User: The target is a Roadblock/LAMTOR2 domain-containing protein from unclassified Gemmatimonadota.

Target sequence: MFAGLEGANEGLLLIDGAGRVLGGALKDGAGTDVTDAVAAYLAGVSQEAARTVKLLGLGAWNGLSAEGQRGNVHLAHPTPEALLLVVRERGMPLGRLTILAQRATIMARRWLERQ

Starting nanobody, numbered sequentially like the target: EVQLVESGGGLVQPGGSLRLSCAASGRPIFFYRMAWFRQAPGQEREFVAGITQIEGKTLYADSVRGRFTNSRDNSKNTLYLQMNSLRAEDTAVYYCAADSWFGLRGLRDPDNYDYWGQGTLVTVSS

Nothing here is measured: all structures and effects on binding are computed predictions.

If the starting template acquires P28K/E55L, which way does binding move?

Advisor: Downward, by prediction. In the template, the binder's P28 in CDR1 rests on target W111, and its E55 in CDR2 lies against target L100. The mutant has no reliable pose, so neither substitution can be singled out.

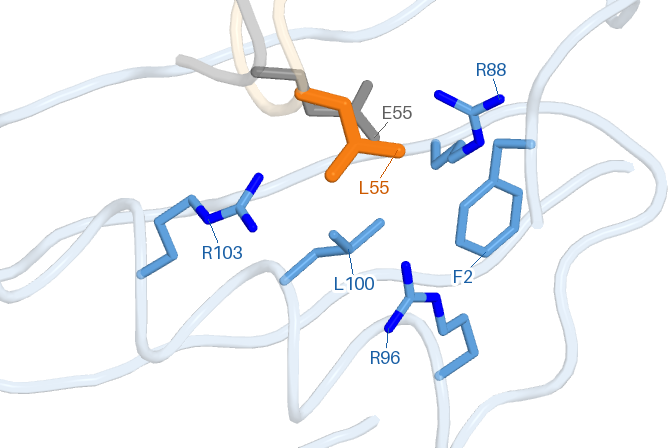
E55L near target R88, R96 and L100, with the old side chain gray, the new one orange and target residues blue. Dashes in these pictures mark polar contacts in a single prediction; only those that persist from model to model count as bonds in the text.

User: With F31N/S100Y, does the binder become less sticky toward the target?

Advisor: Yes, predicted stickiness drops sharply. F31 in CDR1 sits among target L12, L14, G23, L84 and A108, while S100 in CDR3 touches target A25. One site turns polar and the other bulky, but without a dependable pose the cause stays open.

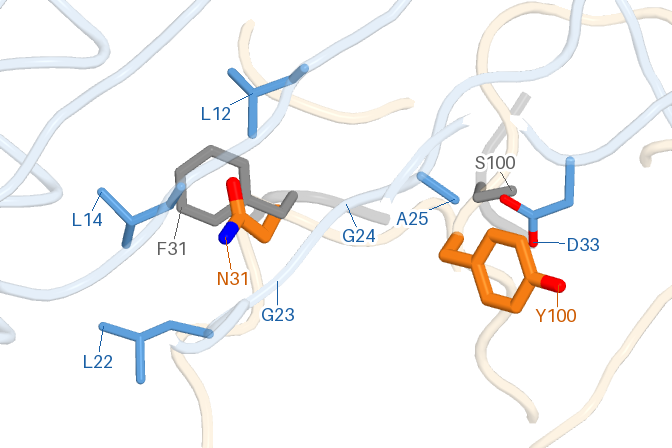
F31N/S100Y with target L12, L14, G23 and A25.

User: Estimate whether F30V/R105Y improves, impairs or maintains binding.

Advisor: It greatly impairs predicted binding. F30 in CDR1 covers the target's helical M107 and A108, and R105 in CDR3 hydrogen-bonds to the backbone of target E6. The mutant cannot be placed with confidence, and either substitution could be responsible.

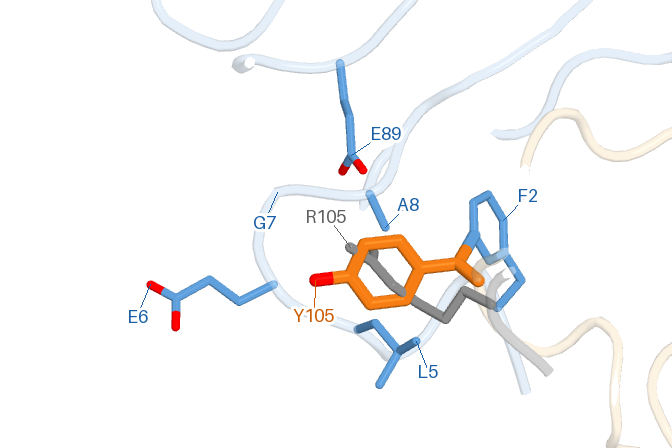
R105Y with target L5, E6 and G7.

User: How does W101Y change affinity for the target?

Advisor: Predicted affinity is about unchanged, and the template stays. Both rings at this CDR3 position lie against target K27, so the smaller aromatic appears to do the same job.

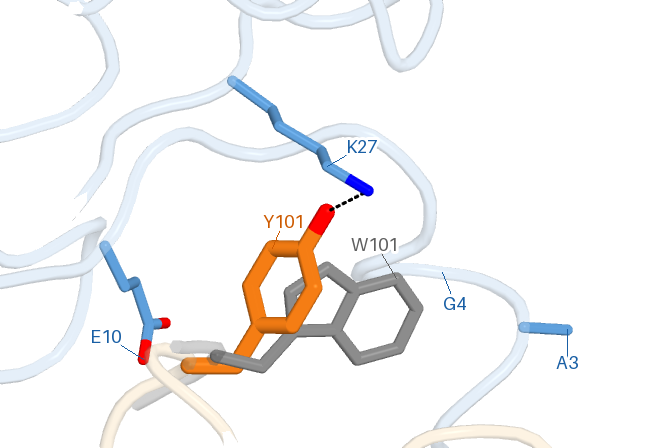
W101Y with target E10 and K27.

User: Is binding lost with F31S?

Advisor: No, the prediction is a gain, and this mutant becomes the template. Serine gives up most of the phenylalanine's hydrophobic contacts, but keeps target L12 and hydrogen-bonds to the backbone of target G24. The binder's P28 and Y32 now meet target G23 and G24, and its Q53 bonds to the backbone of target E10. A small polar residue may let CDR1 settle closer to this glycine-containing loop.

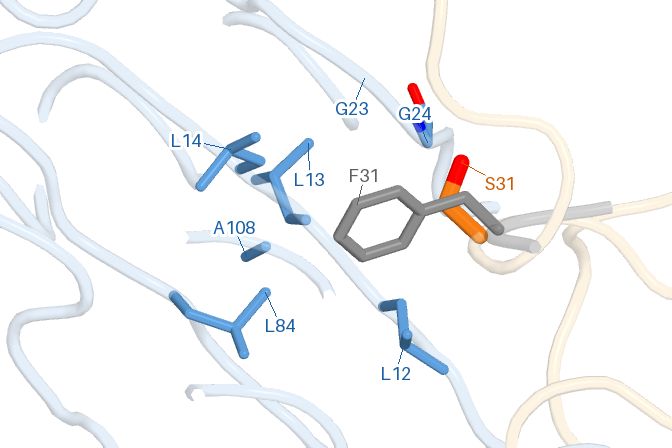
F31S with target L12, L14, G23 and G24.

User: Suppose the template acquires W101Q/G103N. Where does binding go?

Advisor: Nowhere much; the prediction stays flat and the template is kept. The backbone hydrogen bonds from binder positions 101 and 103 to target N9 disappear, but Q101 still touches target K27, and the binder's S31 picks up target G23. Those bonds to N9 seem dispensable here.

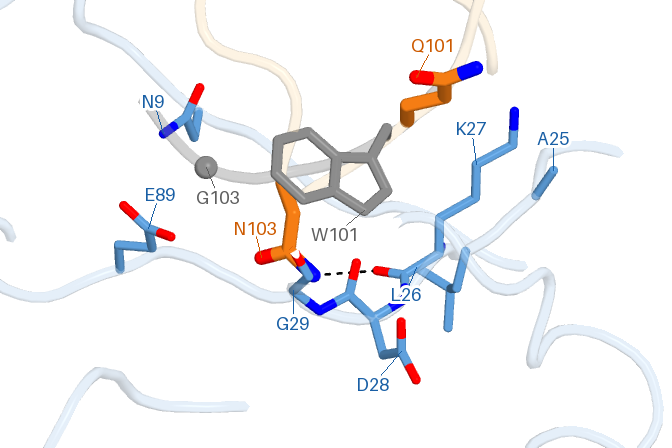
W101Q/G103N with target N9 and K27.

User: Is the R105L mutant less sticky?

Advisor: Yes, it is predicted to be less sticky. Arginine only grazes target G7 in this template, and leucine only grazes target N9, so direct contacts explain little. Elsewhere, the binder's Q53 loses its bond to target E10 and its L104 leaves target A8, hinting that the loops shift.

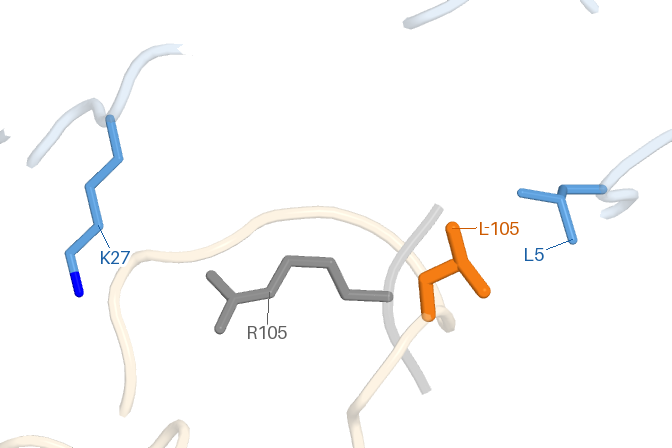
R105L with target L5 and K27.

User: Would you expect D114P/Y115P to improve, impair or maintain binding?

Advisor: It is expected to maintain binding, so the template stands. The binder's D114, late in CDR3, loses its salt bridge with target K27, while position 115 has no lasting contact either way. Binder F102 gains target R88, and binder R27 leaves target G23. The salt bridge appears inessential, perhaps because exposed charge pairs compete with water.

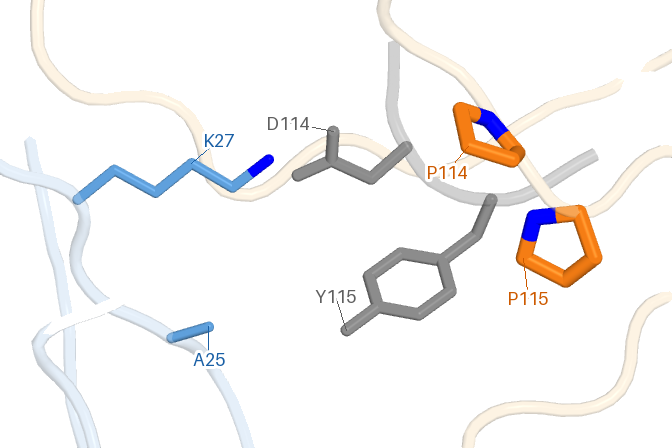
D114P/Y115P with target A25 and K27.

User: What does R33N/W101Y do to affinity?

Advisor: It raises predicted affinity, and both substitutions enter the template. The binder's Y101 lies along target A25, L26 and K27 and hydrogen-bonds to target D33, an acid well suited to a tyrosine hydroxyl. Binder position 33 lets go of target N9, and CDR1 rearranges, with S31 trading its bond to target G24 for contact with G23. W101Y alone was neutral on an earlier template, so the gain may depend on N33 or on the changed context.

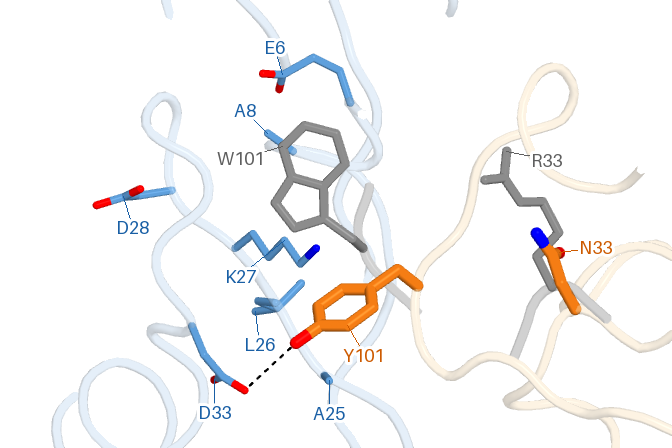
R33N/W101Y with target A25, L26, K27 and D33.

User: Does F30V cost the binder any binding?

Advisor: Yes, predicted binding declines steeply, and no trustworthy pose remains. F30 spans target L12, M107 and A108, bridging a strand and a helix. Valine is hydrophobic too, but probably too short to cover that patch. This substitution could by itself account for the F30V/R105Y result.

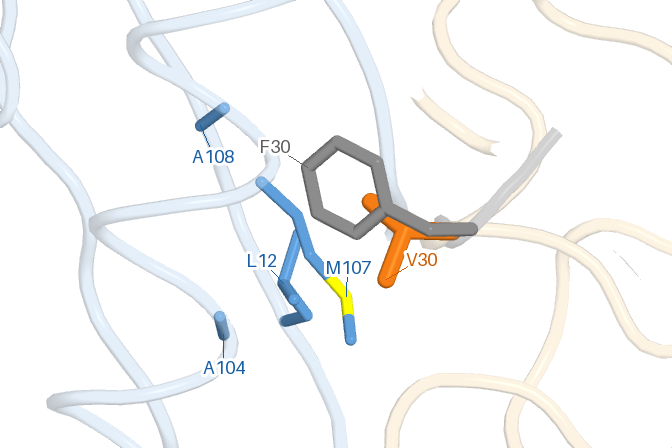
F30V with target L12, A104, M107 and A108.

User: If the template takes on I54L/D99T, in which direction does binding move?

Advisor: Upward, in the prediction, making this the new template. L54 in CDR2 touches the same target residues as isoleucine: L12, V86, L100 and A104. Its binder neighbor Q53 gains a hydrogen bond to the backbone of target L12, while position 99 has no persistent contact before or after. Leucine may fit the hydrophobic pocket better, or threonine may help shape CDR3; the contacts cannot separate the two.

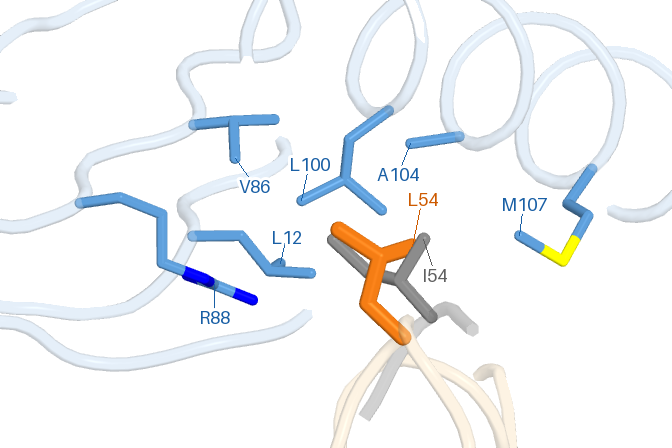
I54L with target L12, V86, L100 and A104.

User: Does L54Q/F102I make the binder less sticky?

Advisor: Yes, far less, according to the model. Q54 hydrogen-bonds to target R88, but loses target V86 and brings a polar amide into a greasy pocket. In CDR3, I102 keeps none of the phenylalanine's contacts with target E10, G11 and R88. Either could hurt, and new hydrogen bonds from the binder to target V21 and R114 do not compensate.

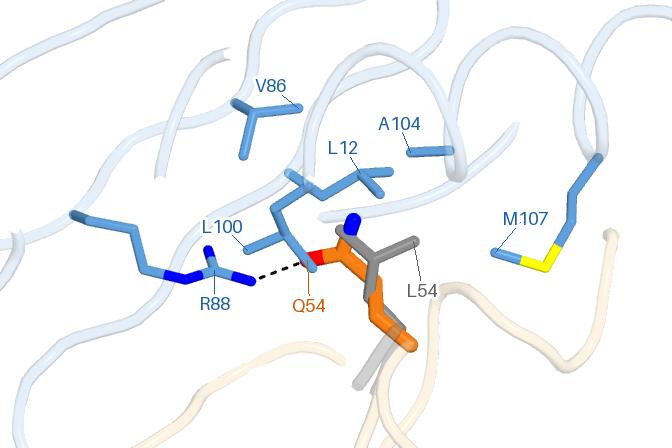
L54Q with target L12, V86, R88 and L100.

User: What is your estimate for L54F: improved, impaired or maintained binding?

Advisor: Predicted binding is severely impaired. The ring reaches target R88 and M107 but loses V86, and the binder's Q53 comes away from target G11 and L12, backbone bond included. Phenylalanine seems too bulky to sit as deep as leucine, and may pry CDR2 off the strand.

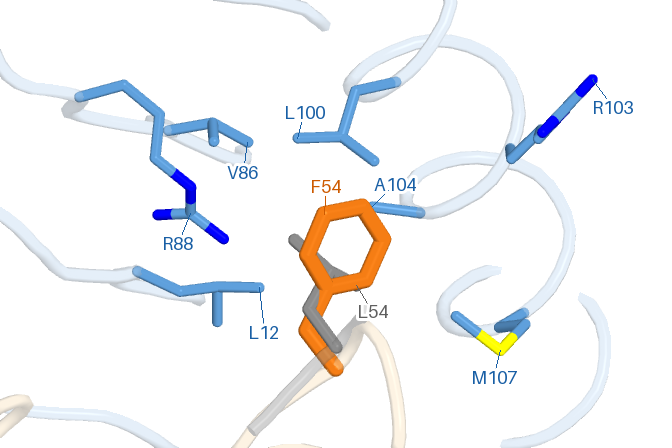
L54F with target L12, V86, R88 and M107.

User: How does affinity respond to Y101Q/F102R?

Advisor: Computed affinity falls. Q101 holds on to target K27 but loses A25 and the hydrogen bond to D33. R102 leaves target R88, spreads over N9, E10, G11, L26 and K27, and bonds to the E10 backbone. Glutamine at 101 was tolerated earlier, which casts suspicion on arginine, though that template had no Y101 bond to lose.

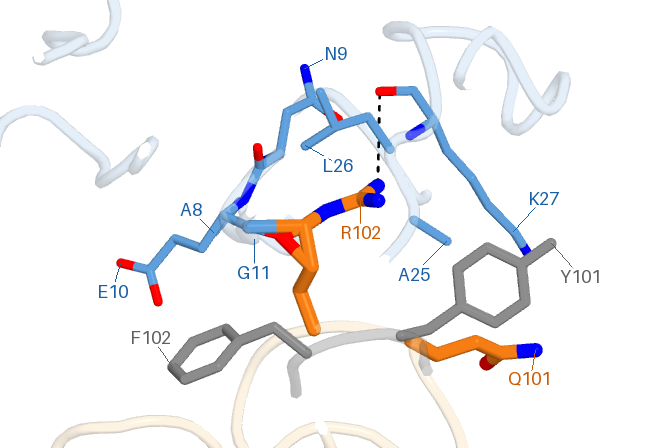
Y101Q/F102R with target N9, E10, G11 and K27.

User: Is binding lost with R27N/F30I?

Advisor: Yes, predicted binding drops a long way. The binder's N27 retains the hydrogen bond to the backbone of target L22, but not arginine's packing against that residue. I30 keeps target M107 and A108 but misses L12. Both side chains seem to lack reach, and their shares of the loss are unknown.

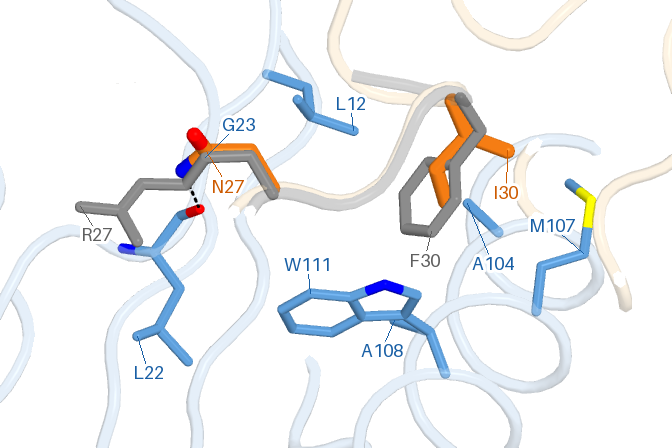
R27N/F30I with target L12, L22, M107 and A108.

User: Imagine the template with G26Y/L54R. Which way does binding go?

Advisor: Far downward, by prediction, with no convincing pose. G26 in CDR1 only brushes target W111, while L54 fills the hydrophobic pocket. Arginine there would bury a charge near target R88, a plausible cause, though replacing glycine with tyrosine could also distort CDR1.

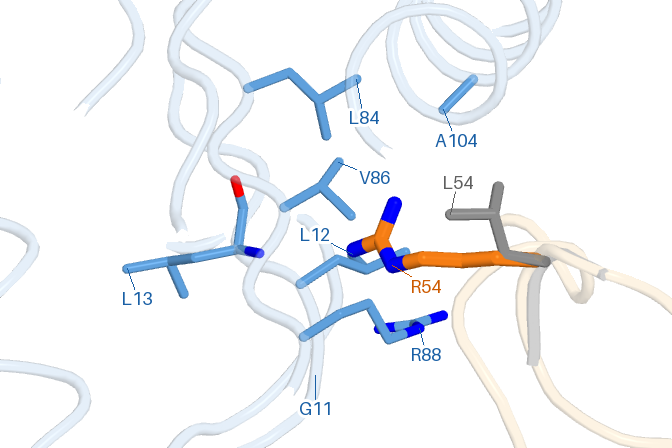
L54R, laid onto the template's pose, with target L12, V86, R88 and A104.

User: With R27I, is the binder less sticky?

Advisor: Yes, modelled stickiness is much lower. Arginine both lies along target L22 and bonds to its backbone, whereas isoleucine has no side-chain donor and only skims target L22 and W111. The binder's Y101 also slips off target A25 and K27, and its S100 off G24, suggesting that R27 helps hold the whole pose.

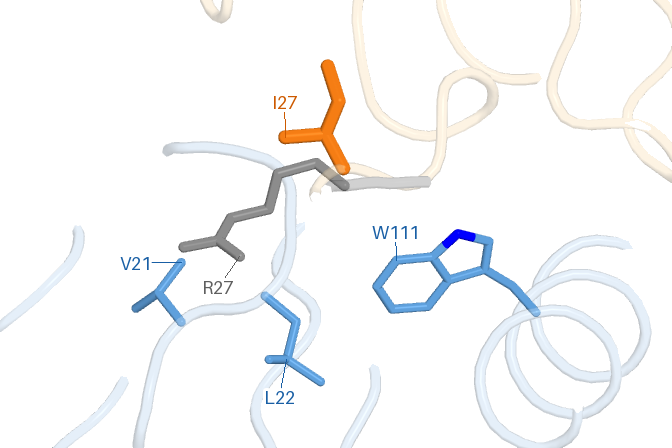
R27I with target V21, L22 and W111.

User: Which design is best overall, and what does this target want?

Advisor: The template carrying F31S/R33N/I54L/D99T/W101Y has far better predicted binding than the start, with a confidently modelled interface.

Its sequence: EVQLVESGGGLVQPGGSLRLSCAASGRPIFSYNMAWFRQAPGQEREFVAGITQLEGKTLYADSVRGRFTNSRDNSKNTLYLQMNSLRAEDTAVYYCAATSYFGLRGLRDPDNYDYWGQGTLVTVSS

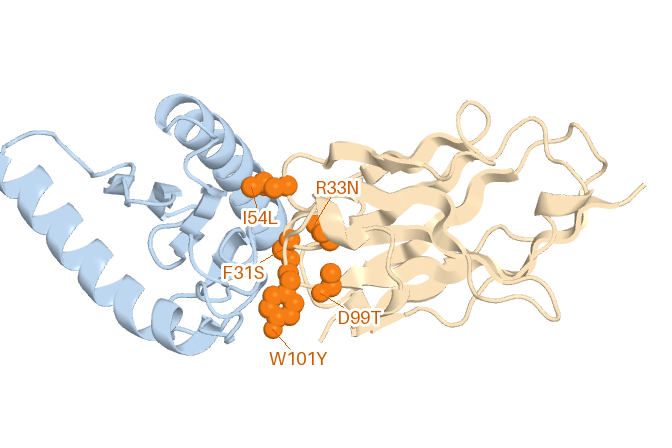
The final complex, with the target pale blue, the binder pale orange and side chains that differ from the start as orange spheres.

The predictions favor a binder that covers the hydrophobic surface between the target's strands and helix. That means phenylalanine at binder position 30, spanning target L12, M107 and A108, and a medium aliphatic residue such as leucine at 54, against target L12, V86, L100 and A104.

Around that core, they favor backbone hydrogen bonds from binder R27 to target L22 and from binder Q53 to target L12, and a small serine at 31 beside target G23. In CDR3, they favor Y101 reaching target K27 and D33, and arginine over leucine at 105, which ends up paired with target E6. F102 against target E10, G11 and R88 also looks worth keeping, though it is never changed alone.

They disfavor short, branched side chains at binder positions 27 and 30, an aromatic ring at 54, and probably polar or charged residues in that pocket.